# Side-chain swaps in a minibinder against ClpS

The target was the ATP-dependent Clp protease adapter protein ClpS from Mycobacteriales.

Target sequence: MGLCNTNLTLSAAQATPEAVEYTEILEAEDRPWVTVVWDDPVNLMHYVTYIFQKLFGYSKAKATELMLQVHNEGKAVVSSGSRDKMEHDVRRLHAAGLWATMQRDD

Starting binder sequence: SFLSAFERRRAELQEAFQRVSGEIQAMVRAGASFEEVRATIDAHIEAEPDPSKRVLYESILVEKQDEFEERNQ

Backbone model:
Amino acid sequence: MGLCNTNLTLSAAQATPEAVEYTEILEAEDRPWVTVVWDDPVNLMHYVTYIFQKLFGYSKAKATELMLQVHNEGKAVVSSGSRDKMEHDVRRLHAAGLWATMQRDD
Amino acid sequence: SFLSAFERRRAELQEAFQRVSGEIQAMVRAGASFEEVRATIDAHIEAEPDPSKRVLYESILVEKQDEFEERNQ
């Protein structure tokens, strides 16, 4: 179900080359949020792979797959869950120097 | 602004990476063993107060460990 109507609007403060507009969902039910990591020309592939393993507990193979998705496709969903959990994940990624945003999964 | 703060943080981490990685690559080109590389990176980690920079140096260590192991296969 693609309705994201909890009056959530993510700011364009995450001004990446591929800005994503978020759809608000009217809430009677908590919908999963996702954390999206965006490509940056200065991202270091081995470092990104290591960060994905360290922050999210992924295997090296899965972390590499996600890193390659970021590199080749410009972005990857790296985590999903409650809003609070995704806010935490975004903060950790920013502290590690990786650009990330969050949005409703719809 | 938040974006400016993020960009400054990213640049700080990139500078630290380039400095340490460059030192390590020069050591490898000069014939350093993995033991010597590990000791150098461990010293950087030990001296580094910033937890994000310590994680960055750990990632360099993992990369070099993998490279040396691949050479021995």
């Amino acid at each position: 179900m693609g309705l994201c109507n909890t009056n959530l609007t993510l700011s364009a403060a995450q001004a990446t080359p591929e800005a994503v507009e978020y759809t608000e969902i009217l809430e009677a039910e908590d919908r999963p949020w996702v954390t999206v990591v965006w490509d940056d020309p200065v991202n270091l592939m081995h470092y990104v792979t290591y960060i994905f393993q360290k922050l999210f507990g992924y295997s090296k193979a899965k972390a590499t797959e996600l890193m390659l998705q970021v590199h080749n496709e410009g972005k990857a969903v790296v985590s999903s869950g409650s809003r609070d959990k995704m806010e935490h994940d975004v903060r950790r990624l920013h502290a590690a120097g990786l650009w990330a945003t969050m949005q409703r999964d719809d | 602004s938040f974006l400016s703060a993020f960009e400054r943080r990213r640049a700080e981490l990139q500078e630290a990476f380039q400095r340490v990685s460059g030192e390590i690559q020069a050591m490898v080109r000069a014939g350093a063993s993995f033991e010597e590389v590990r000791a150098t990176i461990d010293a950087h980690i030990e001296a580094e107060p910033d937890p994000s920079k310590r994680v960055l140096y750990e990632s360099i260590l993992v990369e070099k460990q993998d490279e040396f192991e691949e050479r021995n296969q």

All structures and binding effects described here were predicted by a computer model, not measured.

## 1. Q14F

With Q14F, in helix 1 of the binder, computed binding went up. The glutamine had rested against V42 in a target loop, and the phenylalanine kept that contact while also reaching the target's L44. Both loop residues are aliphatic, so a large nonpolar ring probably covered them better than a polar amide could. This mutant became the parent, the design on which the next swap was made and against which it was judged.

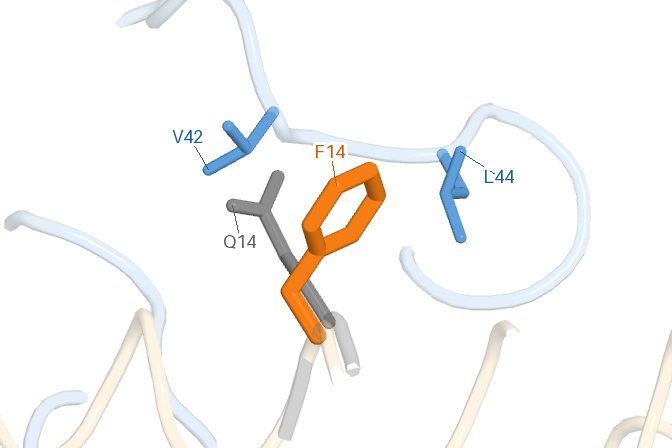
Q14F beside target V42 and L44, with the old side chain in gray, the new one in orange and target residues in blue. Throughout, dashed lines are the polar contacts of just the one model drawn; the text goes by what most predictions agree on, which may be fewer bonds.

## 2. F6V

The helix 1 swap F6V gave a far poorer predicted binder and was discarded. In the parent, the phenylalanine lay against target H94, G97, L98 and W99, where a helix gives way to a loop. The mutant could not be placed reliably on the target, so its contacts were unknown. Valine was presumably too short to span the surface that the ring had covered.

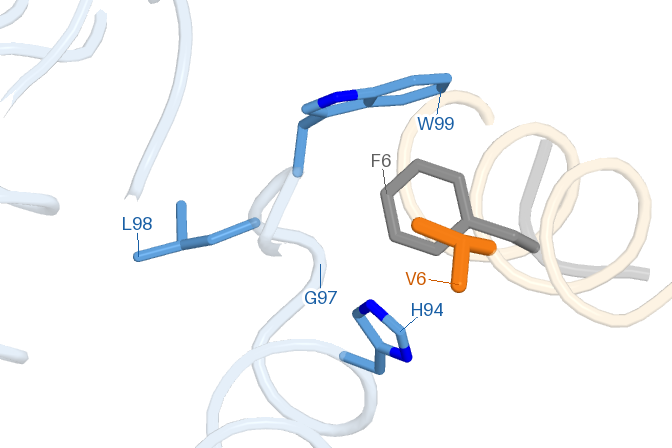
F6V with target residues H94, G97, L98 and W99.

## 3. L56V

L56V, in the binder's helix 3, was expected to enhance affinity. Leucine and valine both sat against Y47 on a target helix, so the contacts alone did not explain the gain. The more compact side chain may have fitted more comfortably beside the tyrosine ring. The swap joined Q14F in the parent.

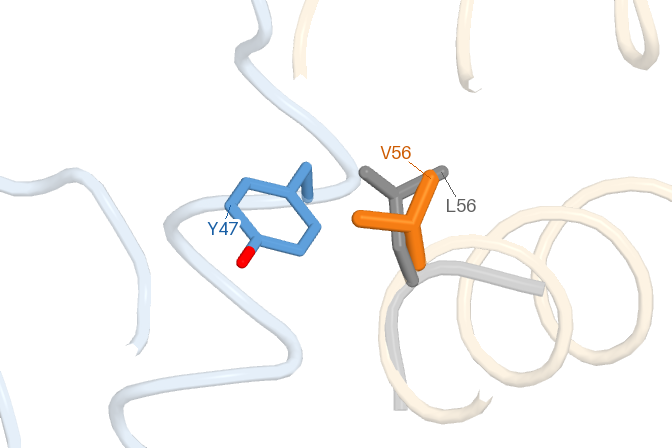
L56V next to target Y47.

## 4. D66W

Computed binding fell sharply with D66W, further along helix 3. The aspartate had formed a salt bridge with target K60, whereas the tryptophan leaned on that lysine without offering an opposite charge. The binder's V55 also lost its contact with target Y50. Added bulk appeared to be a poor substitute for the ion pair, and the parent kept D66.

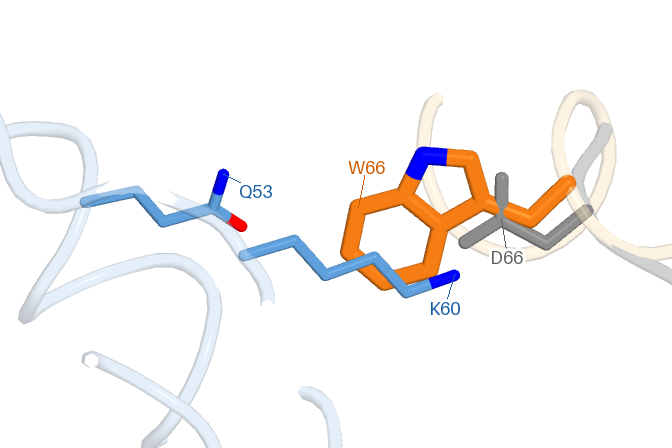
D66W with target Q53 and K60.

## 5. D66T

A smaller replacement at the same site, D66T, was also far inferior by the score. The threonine only grazed target K60, and the salt bridge was gone. Since a small polar residue and a large aromatic one both fared badly, the missing negative charge was a likelier cause than size. The parent was unchanged.

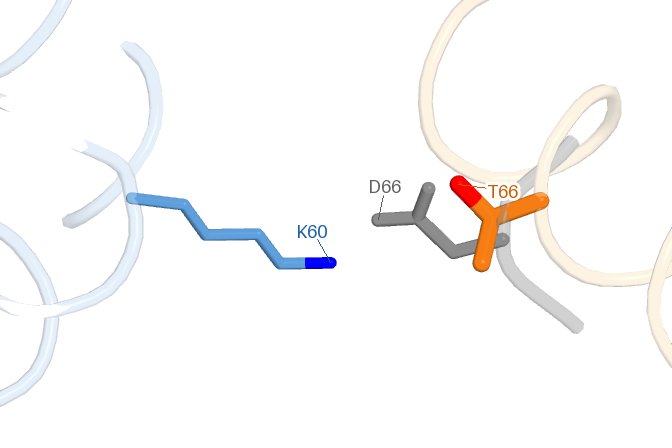
D66T beside target K60.

## 6. F14I

F14I, at the helix 1 position altered earlier, was expected to reduce affinity. Isoleucine still met target V42 but did not reach L44 as the phenylalanine had, which left it with the same partner as the original glutamine. Hydrophobic character alone thus seemed insufficient, and the advantage of the ring probably lay in its reach across the loop. F14 was retained.

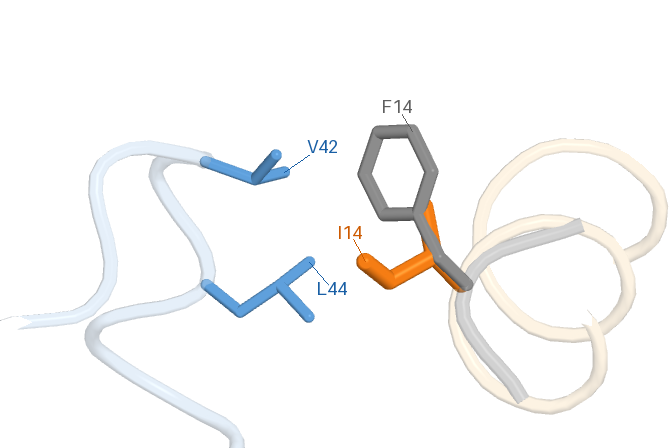
F14I with target V42 and L44.

## 7. R9H

The helix 1 mutant R9H was a better predicted binder than its parent. Arginine had only brushed target H94 and A95, while histidine settled against A95 and formed a hydrogen bond to its backbone. A shorter, less flexible polar side chain may have been better placed to meet the main chain near the end of this target helix.

The binder's V55 lost contact with target Y50 here too, which suggested that the same loss had not been the main trouble with D66W. R9H was carried forward with Q14F and L56V.

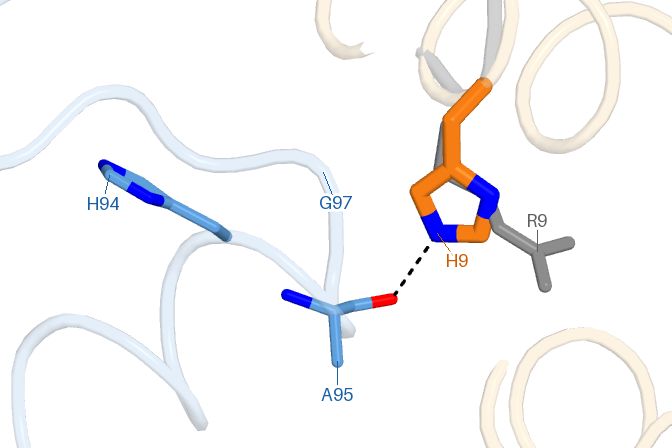
R9H among target residues H94, A95 and G97.

## 8. R10Y

At the neighboring binder position, R10Y sent computed binding steeply down. The arginine had lain against D40 in a target loop and formed a salt bridge with it. Tyrosine can donate a hydrogen bond but has no positive charge to pair with a carboxylate, a plausible reason for the decline. The modelled complex was too uncertain to show what the new ring did, and the swap was dropped.

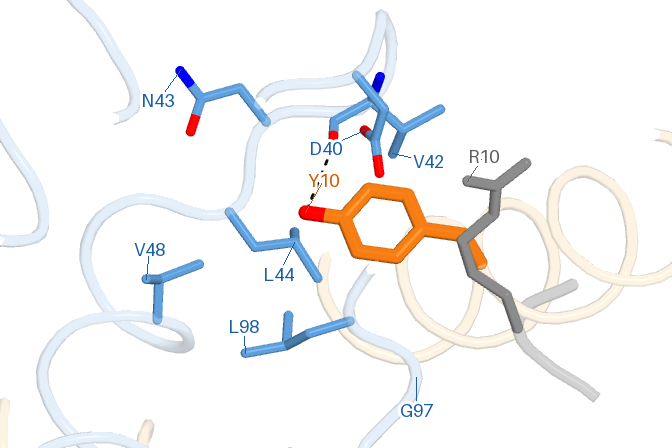
R10Y with surrounding target residues, including D40, V42, L44 and G97.

## 9. R10W

R10W was likewise expected to reduce affinity greatly, and it was not kept. Again no dependable binding arrangement emerged. Like tyrosine, tryptophan could not reproduce the arginine's salt bridge to target D40, but these aromatic mutants could not separate the loss of charge from the difficulty of housing a rigid ring.

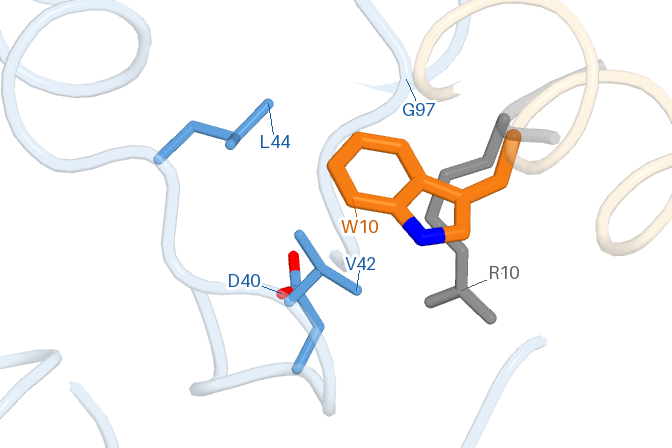
R10W with target D40, V42, L44 and G97.

## 10. R10A

Trimming the same side chain with R10A also produced a much poorer predicted binder. The alanine touched target G97 but made no contact with D40. Because a methyl group was unlikely to cause crowding, the simplest reading of all three swaps was that the interface depended on the arginine's pairing with that aspartate. R10 stayed in the parent.

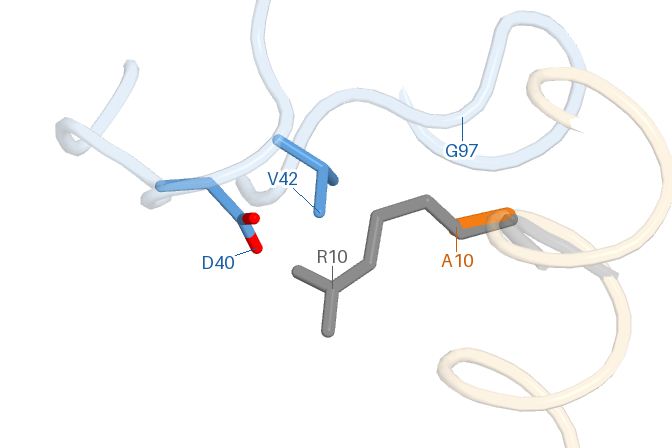
R10A with target D40, V42 and G97.

## 11. R71L

R71L, near the binder's C terminus in helix 3, left computed binding essentially unchanged. Neither the arginine nor the leucine engaged the target consistently. In contrast to R10, this arginine had no partner on ClpS to lose, which probably explained why its charge was dispensable. The swap was not adopted.

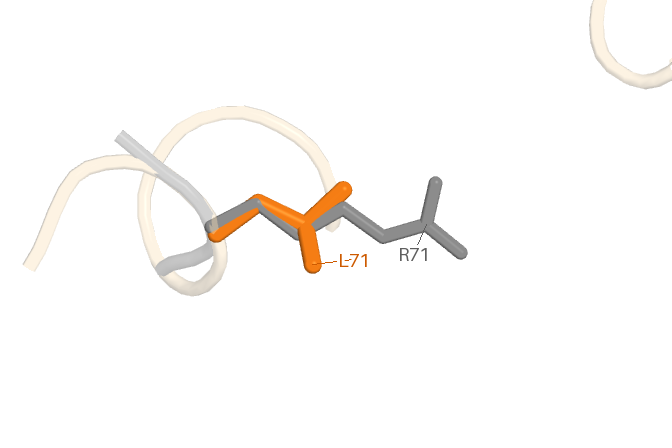
R71L, with no target residue near enough to be drawn.

## 12. F2P

The mutant F2P, at the start of helix 1, was about level with the parent by the score. The phenylalanine had rested on target H94 and W99, whereas proline made no lasting contact, so the contacts did not account for the neutral result. One possibility was that the binder's F6, which also met those residues, covered them well enough. The parent kept F2.

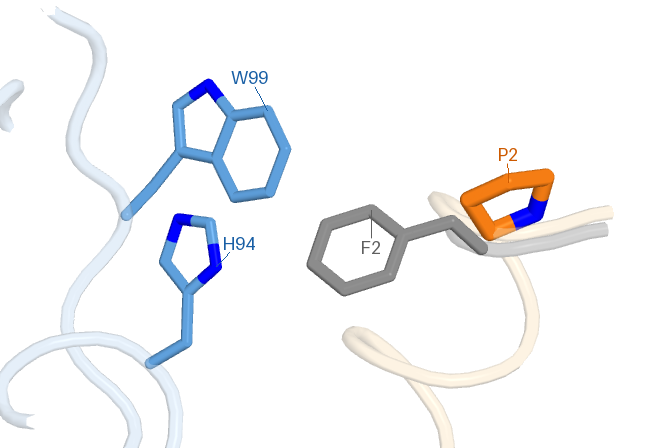
F2P beside target H94 and W99.

## 13. D66K

Reversing a charge in helix 3 with D66K drove computed binding far down. In place of the salt bridge, the new lysine brought a positive charge close to target K60, and the binder's V62 lost its contact with target H46. Repulsion may have contributed, although the uncharged replacements had already suggested that removing the carboxylate was costly in itself. The mutant was set aside.

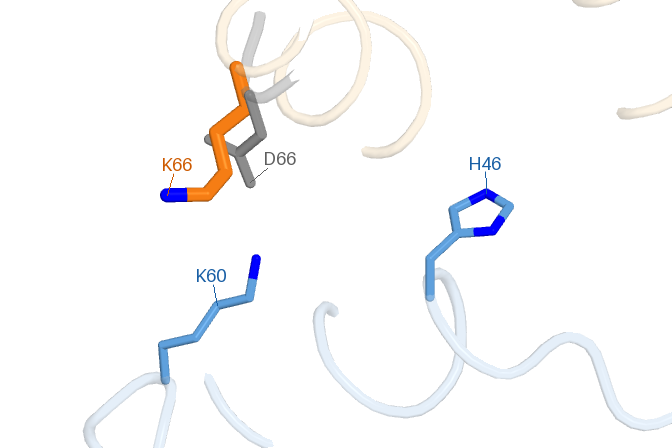
D66K with target H46 and K60.

## 14. E58M

E58M, also in helix 3, was inferior to the parent by the score. The glutamate had lain along target Y50, hydrogen-bonded to it and formed a salt bridge with target K54. Methionine made only glancing contact with the tyrosine. Although similarly long and flexible, it lacked the carboxylate, and the lost polar interactions were the likely cause of the decline. E58 was retained.

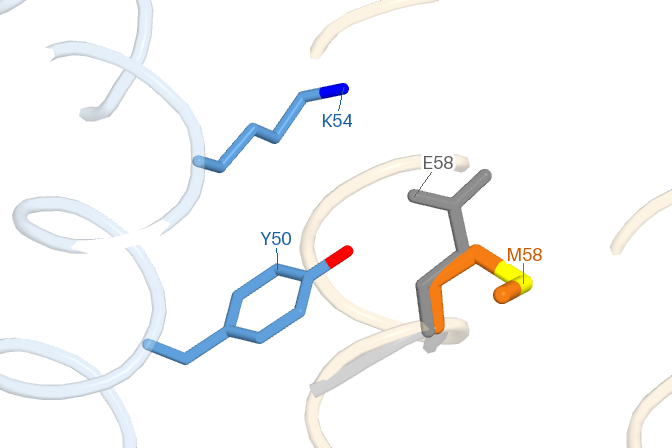
E58M with target Y50 and K54.

## 15. E63L

Computed binding went down with the helix 3 swap E63L, which was not carried forward. Both glutamate and leucine sat against target H46, so the contacts offered no clear explanation. An acidic side chain may simply have been a better neighbor for the polar imidazole ring than a hydrocarbon was.

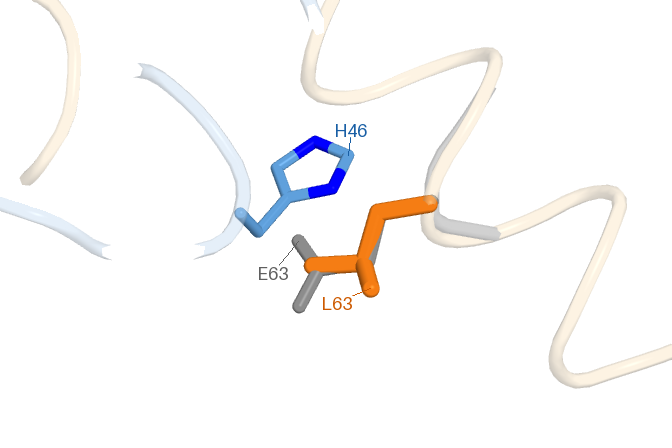
E63L beside target H46, with the old binder superimposed on the new pose.

## 16. S59V

The helix 3 mutant S59V was a far poorer predicted binder and was rejected. Valine touched target Y47 and Y50 just as serine had, but the binder's V62, about a turn away, no longer met target H46. The branched side chain may have needed more room than the tyrosines allowed, disturbing the way helix 3 lay against the target.

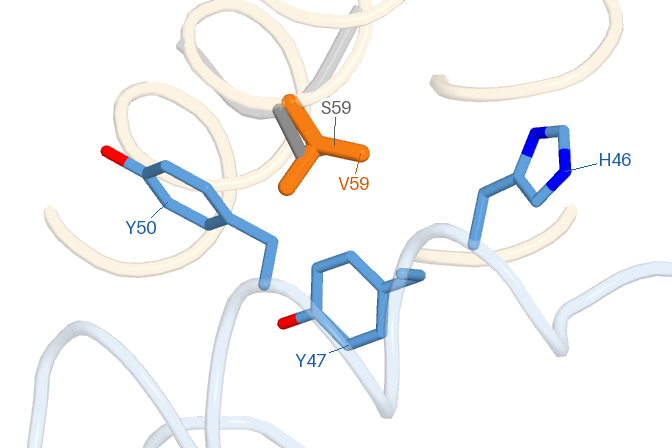
S59V with target H46, Y47 and Y50.

## The resulting design and the preferences of ClpS

The best design of the series combined R9H, Q14F and L56V. It was a far better predicted binder than the starting sequence, and its interface was modelled with confidence.

Final binder sequence: SFLSAFERHRAELFEAFQRVSGEIQAMVRAGASFEEVRATIDAHIEAEPDPSKRVVYESILVEKQDEFEERNQ

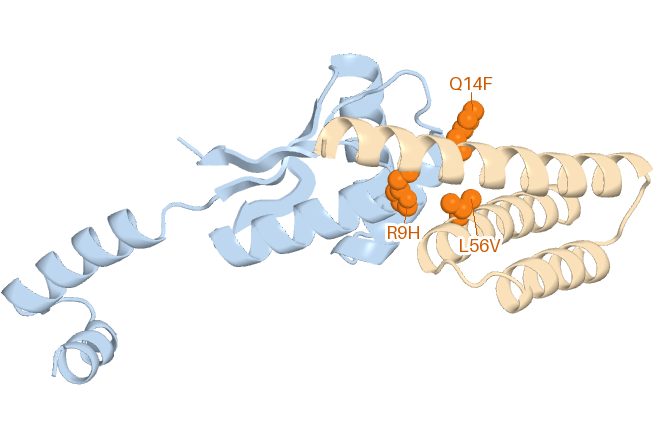
The whole final complex, with the target in pale blue, the binder in pale orange and the side chains that differ from the start as orange spheres.

On binder helix 1, the predictions favored phenylalanine at position 6, against the target's H94 and G97 to W99, and arginine at position 10, paired with target D40. They also preferred histidine at position 9, hydrogen-bonded to the backbone of target A95, and phenylalanine at position 14, which in the final model joined the binder's F17 against target L44.

On binder helix 3, they favored compact side chains facing the target's tyrosines: valine at position 56 against Y47, and serine at position 59 against Y47 and Y50. Acidic residues were preferred nearby, with glutamate at position 58 for target Y50 and K54, glutamate at position 63 beside target H46, and especially aspartate at position 66 for target K60. Binder positions 2 and 71 each tolerated the one swap tried.

The changes most to be avoided, by these predictions, were giving up the binder's charge pairing at R10 or D66, shrinking F6 and enlarging S59. Greater hydrophobicity was no general remedy: it accompanied a computed gain where a ring reached a nonpolar patch of the target, but computed binding fell whenever it came at the expense of a salt bridge to ClpS.